# Substitutions in a nanobody against glycine cleavage system H protein

The target is glycine cleavage system H protein from Gammaproteobacteria.

Target sequence: MSNLPPQLRYTESHSWVIFEDDVLLVGITDYAQNALGDIVFVESPEDGMHYQQGQQIGMIESVKTGSDIYAPVTGKVVDVNEALINSPELINEDPYSAWIYKILPASKVEIEQLLTAKDYLNLINKN

Starting nanobody, numbered sequentially along the chain: EVQLVESGGGVVQPGGSLRLSCVASRITSSLTIMAWYRQTPGNQRDWLATILLDDFTTYADSVKGRFTVSRDNAKNTVYLQMNSLRPEDTALYYCRDGVRNYWGQGTLVTVSS

The two are predicted to dock like this:
Amino acid sequence: MSNLPPQLRYTESHSWVIFEDDVLLVGITDYAQNALGDIVFVESPEDGMHYQQGQQIGMIESVKTGSDIYAPVTGKVVDVNEALINSPELINEDPYSAWIYKILPASKVEIEQLLTAKDYLNLINKN
Amino acid sequence: EVQLVESGGGVVQPGGSLRLSCVASRITSSLTIMAWYRQTPGNQRDWLATILLDDFTTYADSVKGRFTVSRDNAKNTVYLQMNSLRPEDTALYYCRDGVRNYWGQGTLVTVSS
Repeated sequence: MSNLPPQLRYTESHSWVIFEDDVLLVGITDYAQNALGDIVFVESPEDGMHYQQGQQIGMIESVKTGSDIYAPVTGKVVDVNEALINSPELINEDPYSAWIYKILPASKVEIEQLLTAKDYLNLINKN
Repeated sequence: EVQLVESGGGVVQPGGSLRLSCVASRITSSLTIMAWYRQTPGNQRDWLATILLDDFTTYADSVKGRFTVSRDNAKNTVYLQMNSLRPEDTALYYCRDGVRNYWGQGTLVTVSS
């Protein structure tokens, strides 16, 4: 639980978000990868497709279970991390460097509504 | 686009220390996710350490406590301080821009008596 970068934004569905150059880099948190166990497959969103905030955008499969991932904001996917095709275990090794996709947000308002590290820490401590 | 050049490799005795540098040039945006890897002959590259733009750092278990990643944003440089070196640390060390998936050409570290 100590591995929570303080300046990222987070979702209730355990995504982390870095804002860079008008796009968001999105991955899953250390809490989420730890709960999933050894990750064997990432179903990334389709590059170029539009998603609504909270819409299912992909899936992560581990040796124990699968988990859907959800768009943190309304926007257009503009890149997917192809390193995760051959090396999904990068998410286990260092979740905060293993971005899954980049999304161009439709507006800045949804970004400001995402959880701070403090709010996310409170969320995962209730579970 | 971005160009990464590693330096600081060399020959050192077991127990010794080295500091590697990764200088980034042709930068058009922040170095948000920077990482160090190493590779031995016949093997895939192994992740060692990552530093985020806000200086949050993470390490592979094999190097935690011995290696330290840091950065100097004024110089567009990321460092890897390697202490208590062992023969198994002998490898070609790479710097990586994790956002753009660019790699440097590597710098060789040899640990031998």

Every structure and outcome here is computed, and none rests on a binding measurement.

## Candidate 1: D54T and F56W

In the nanobody's CDR2, D54 rests against target Q7, and F56 lies along target N3, L4, P5 and P6. The D54T/F56W variant is predicted to bind more strongly than the start, and it becomes the working design.

T54 stays on Q7, while W56 touches target N3, P5 and Y96. The larger ring may help by bridging the target's N-terminal loop and Y96, though neither substitution is tested alone.

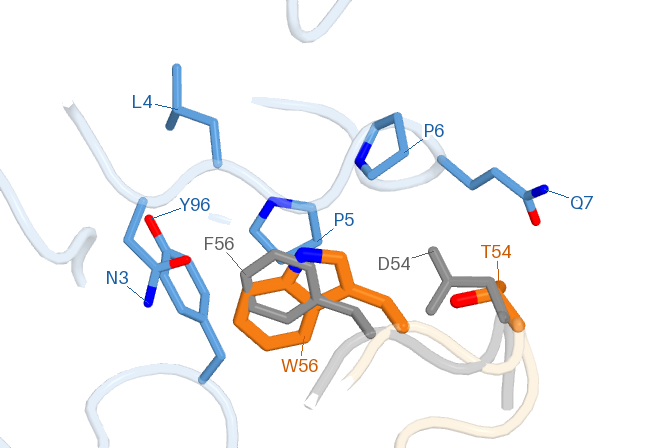
F56W and D54T beside target N3 to Q7 and Y96, with old side chains gray, new ones orange and target residues blue. In every panel, a dashed line is a polar contact in that particular model; the discussion ignores those that don't recur across predictions.

## Candidate 2: T54D and R96Q

Binder T54 contacts target Q7, and R96 in CDR3 only grazes target A83 and L90. The pair is predicted to weaken the interaction greatly, and is dropped.

No reliable complex emerges. Aspartate at 54 was compatible with the starting pose, so suspicion falls on R96Q, although the arginine's marginal contacts do not explain so large a loss.

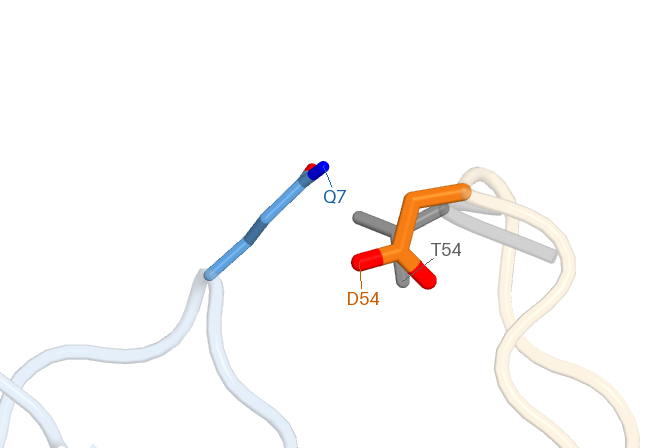
T54D near target Q7, overlaid on the working design's pose.

## Candidate 3: T50V and L52I

In CDR2, T50 hydrogen-bonds to target D94 and L52 sits against target P5. For this variant, the computed result is a loss of binding relative to the working design.

V50 still touches D94 but has no hydroxyl to offer it. I52 contacts target Y96 instead of P5, and binder L53 picks up target Q7. Either the missing hydrogen bond or the shifted packing could be responsible.

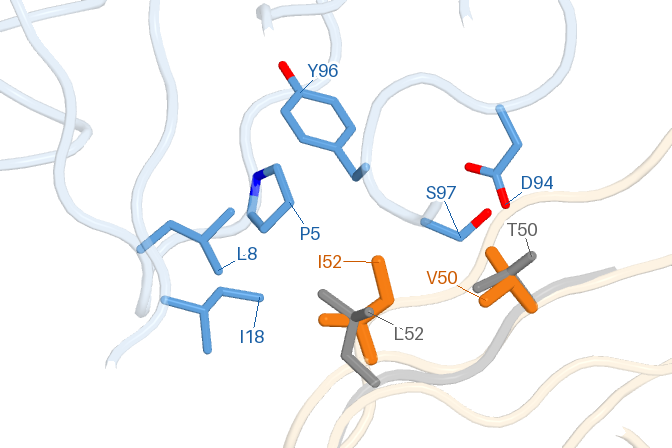
L52I and T50V among target P5, D94, Y96 and S97.

## Candidate 4: L52T and G98V

Binder L52 leans on target P5, while G98 in CDR3 makes a backbone hydrogen bond to target W99. Compared with the working design, these substitutions produce much looser predicted binding.

The nanobody cannot be placed with confidence. Threonine may cover the proline poorly, and valine may crowd the backbone's approach to W99.

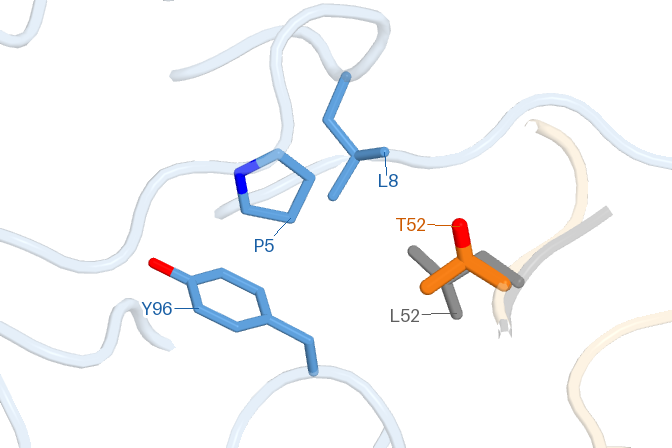
L52T with target P5, L8 and Y96, overlaid on the working design's pose.

## Candidate 5: W56L and R96Y

Binder W56 spans target N3, P5 and Y96, and binder R96 brushes target A83 and L90. The W56L/R96Y variant is expected to bind far less strongly than the working design.

There is no dependable pose to inspect. Losing the broad indole surface is a plausible cost, but so is replacing R96.

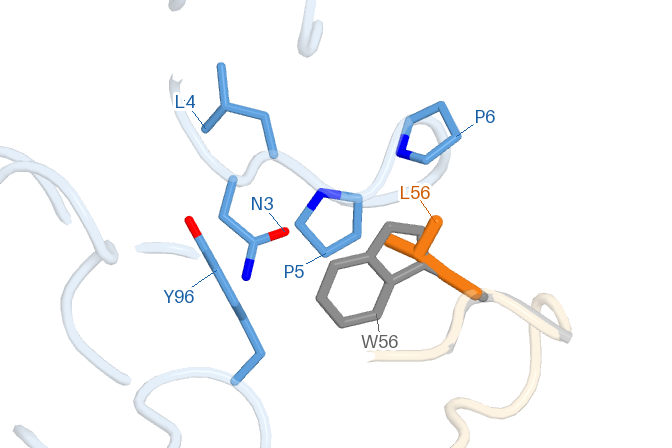
W56L beside target N3 to P6 and Y96, set on the working design's pose.

## Candidate 6: T32I and V99A

T32 in CDR1 touches target I18 and hydrogen-bonds to target E20, while V99 in CDR3 contacts target L25. This pair is expected to strengthen the interaction, and both substitutions enter the working design.

I32 now covers I18, E20 and L25, and A99 makes a backbone hydrogen bond to target K102. Binder S30 gains hydrogen bonds to target E20 and D21, while binder R100 loses its salt bridge to E20. Isoleucine plausibly suits the hydrophobic patch, and alanine may let CDR3 settle closer, but their contributions cannot be separated.

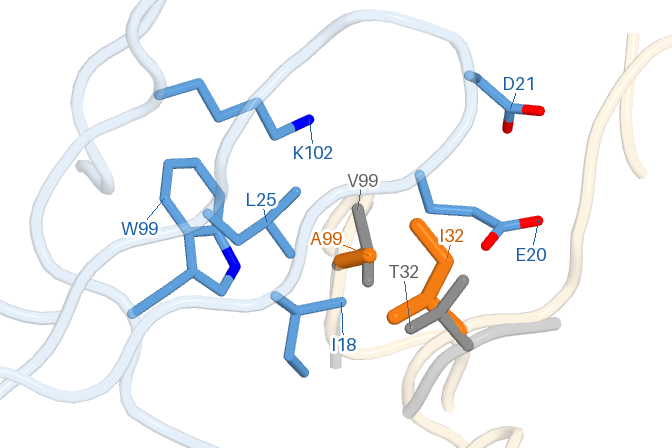
T32I and V99A with target I18, E20, L25 and K102.

## Candidate 7: S29A and L52S

S29 in CDR1 hardly reaches target D21, and binder L52 rests on target P5. Modelled binding shows a large loss against the working design.

No convincing complex forms in the prediction. As in candidate 4, a small polar residue replaces L52, which suggests that P5 needs a hydrophobic partner, although both cases include a second substitution.

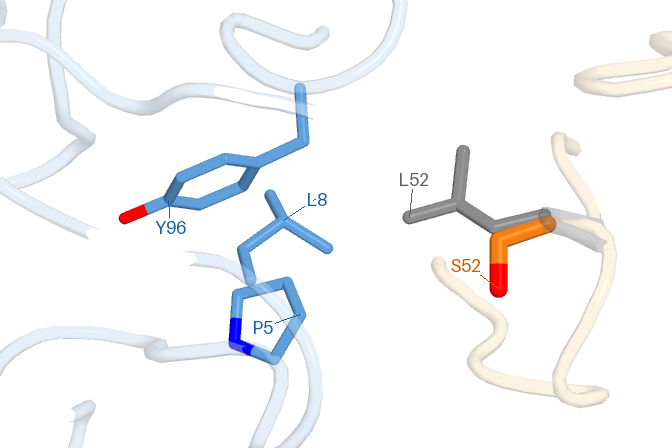
L52S near target P5, L8 and Y96, set on the working design's pose.

## Candidate 8: S29H and S30T

Binder S29 skims target D21. Its neighbour S30 lies against target E20, hydrogen-bonds to it, and makes a backbone hydrogen bond to D21. Together the substitutions produce looser predicted binding than the working design.

H29 remains peripheral, and T30 moves its side-chain hydrogen bond from E20 to D21. Binder T50 gains contact with target S97, but binder L53 leaves E20 and binder R100 approaches target K102. Poorer engagement of E20 and repulsion between the positive charges could both contribute.

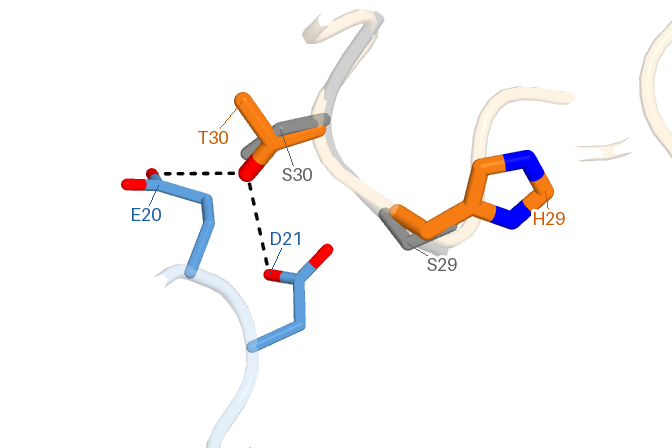
S30T and S29H beside target E20 and D21.

## Candidate 9: T58G and N101L

T58 in CDR2 hydrogen-bonds to target D94, and N101 in CDR3 to target N81. The T58G/N101L variant is predicted to bind much less strongly than the working design.

G58 makes no lasting contact, and L101 lies against target N81 and W99. Both original hydrogen bonds are gone, and a new one from framework W47 to D94 apparently fails to compensate.

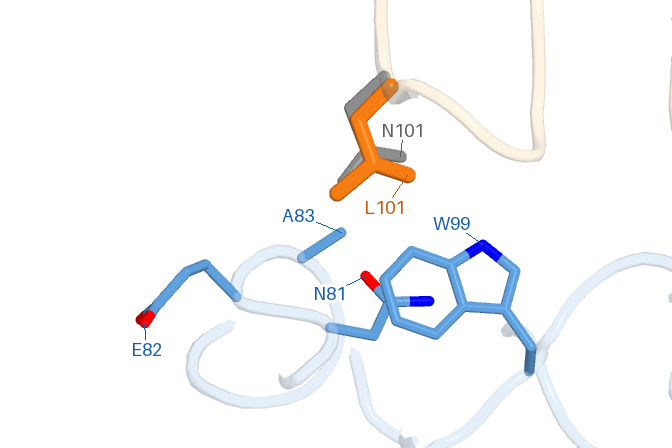
N101L with target N81, E82, A83 and W99.

## Candidate 10: I32L and G98V

Binder I32 covers target I18, E20 and L25, and G98 has its backbone hydrogen bond to target W99. The prediction is that this pair sharply weakens the interaction.

The binding geometry is left uncertain. Leucine may fit the patch differently, or the β-branched valine may be hard to accommodate in CDR3.

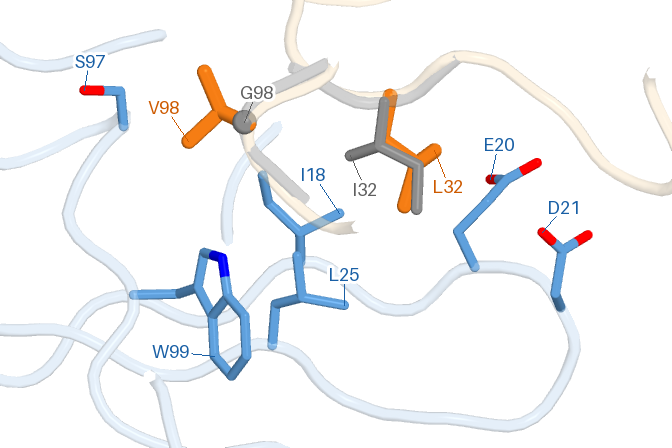
I32L and G98V with target I18, E20, L25 and W99, overlaid on the working design's pose.

## Candidate 11: G98Y

Here only binder G98, the backbone partner of target W99, changes. The computed result is a large loss of binding relative to the working design.

Although no trustworthy pose results, the effect belongs to this position. The likeliest reading is that an aromatic ring has no room there.

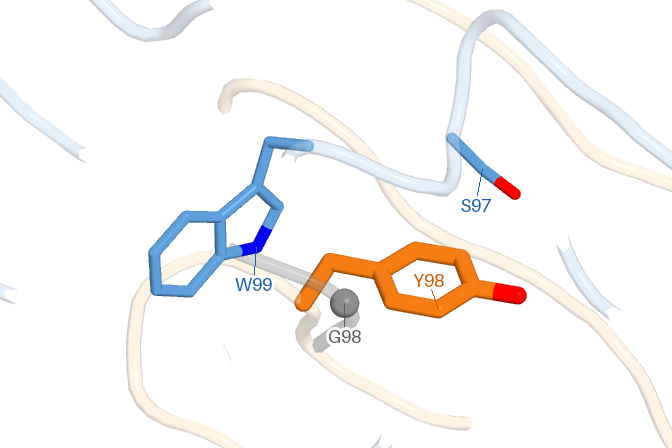
G98Y beside target S97 and W99, set on the working design's pose.

## Candidate 12: S30N and T50E

Binder S30 hydrogen-bonds to target E20 and D21, and binder T50 to target D94. Against the working design, the two substitutions produce far looser modelled binding.

The nanobody finds no well-defined placement. Glutamate would put a negative charge beside D94, and asparagine may be too long to reproduce the serine's bonds; either could matter.

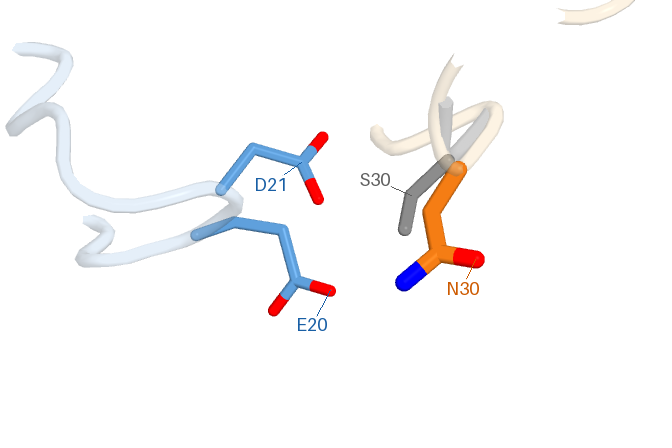
S30N near target E20 and D21, overlaid on the working design's pose.

## Candidate 13: A99F and N101Y

In CDR3, A99 makes a backbone hydrogen bond to target K102, and N101 bonds to target N81. The A99F/N101Y variant is expected to bind far less strongly than the working design.

Without a reliable structure the cause is conjecture, but two aromatic rings may overcrowd a loop that runs close to the target.

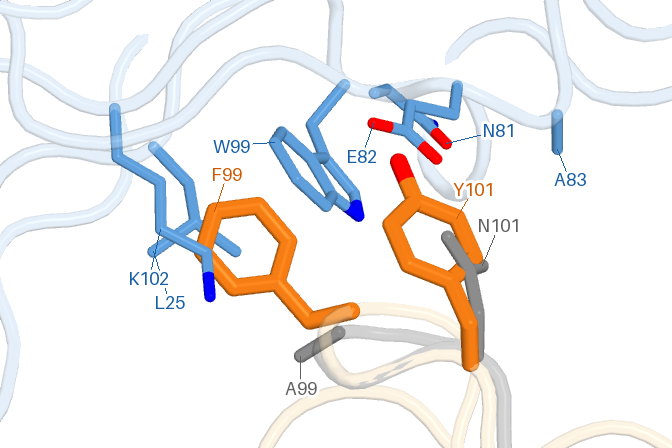
A99F and N101Y with target L25, N81, W99 and K102, set on the working design's pose.

## Candidate 14: A99Y

Binder A99, with its backbone bond to target K102, now changes alone. Tyrosine here is predicted to weaken the interaction greatly.

Y99 keeps that bond and lies against target L25 and K102. Other contacts appear, including a hydrogen bond from binder S29 to target D21. However, binder I32 loses L25, and S30 loses its packing on target E20 and its backbone bond to D21. The ring seems to win its contacts by disturbing CDR1.

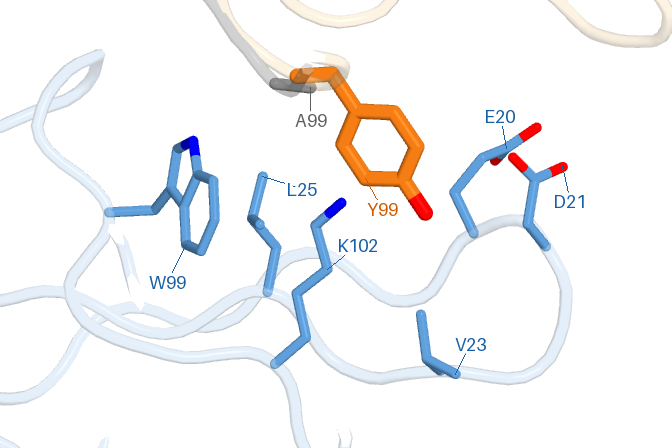
A99Y among target E20, D21, L25 and K102.

## Candidate 15: I32L

Binder I32, seated on target I18, E20 and L25, is exchanged for its isomer. In computed binding, the result is a large loss relative to the working design.

L32 touches the same residues, binder I33 gains I18, and S30 loses its backbone bond to target D21. These modest changes hardly explain the size of the effect, though isoleucine's β-branch may help shape CDR1.

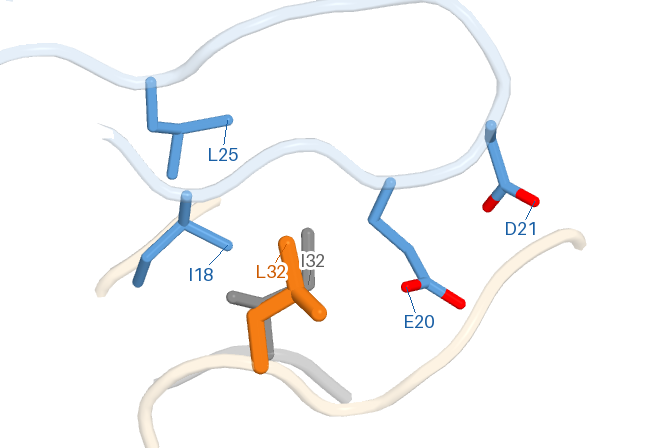
I32L with target I18, E20, D21 and L25.

## Candidate 16: G98A

Binder G98, hydrogen-bonded through the backbone to target W99, receives a methyl group. Compared with the working design, G98A produces tighter predicted binding, and it is kept.

The W99 bond persists, binder I33 gains contact with target I18, and binder T58 hydrogen-bonds to target N3. Alanine may restrain the loop while fitting a space too small for valine or tyrosine.

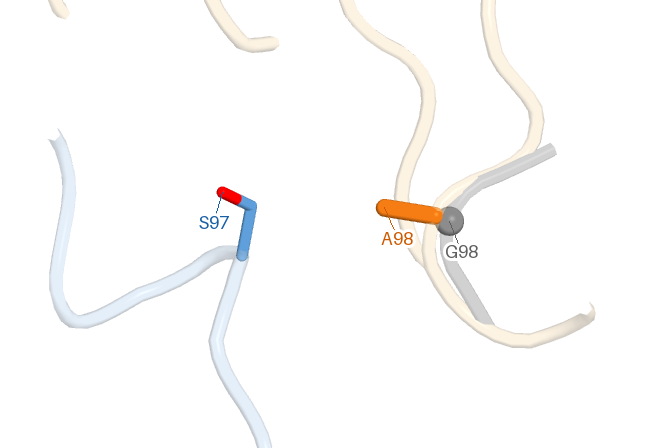
G98A beside target S97.

## The final design

Candidate 16 is the best overall, carrying T32I, D54T, F56W, G98A and V99A. It is predicted to bind far better than the start, and its interface is modelled with confidence.

Final sequence: EVQLVESGGGVVQPGGSLRLSCVASRITSSLIIMAWYRQTPGNQRDWLATILLTDWTTYADSVKGRFTVSRDNAKNTVYLQMNSLRPEDTALYYCRDAARNYWGQGTLVTVSS

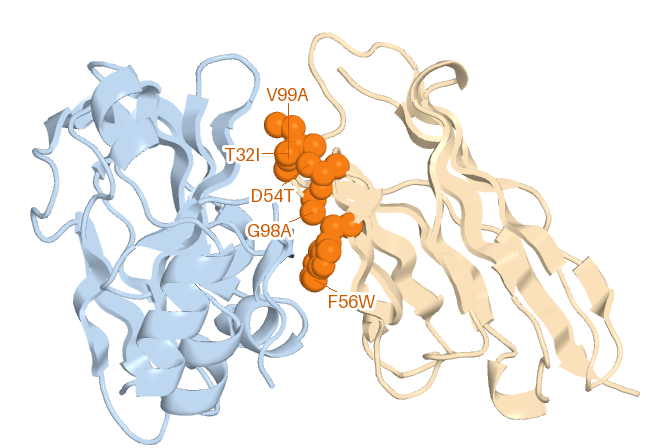
The final complex, with the target pale blue, the binder pale orange and side chains that differ from the start as orange spheres.

## What this target wants from a binder

In CDR1, the predictions favor serine at 30 against acidic target E20 and D21, and isoleucine at 32 over target I18 and L25, where even leucine fares much worse.

In CDR2, they favor leucine at 52 and tryptophan at 56 around target P5, with threonine at 54 on target Q7. Threonines at 50 and 58 supply hydrogen bonds to target D94 and N3, while framework W47 covers target E93 and D94.

In CDR3, they favor alanines at 98 and 99, with backbone bonds to target W99 and K102, and asparagine at 101 for target N81.

The clearest things to avoid are tyrosine at binder 98 or 99 and leucine at 32, each tested alone. Paired substitutions argue more tentatively against small polar residues at 52, removing the hydroxyl at 50 or 58, and replacing S30, W56, R96 or N101.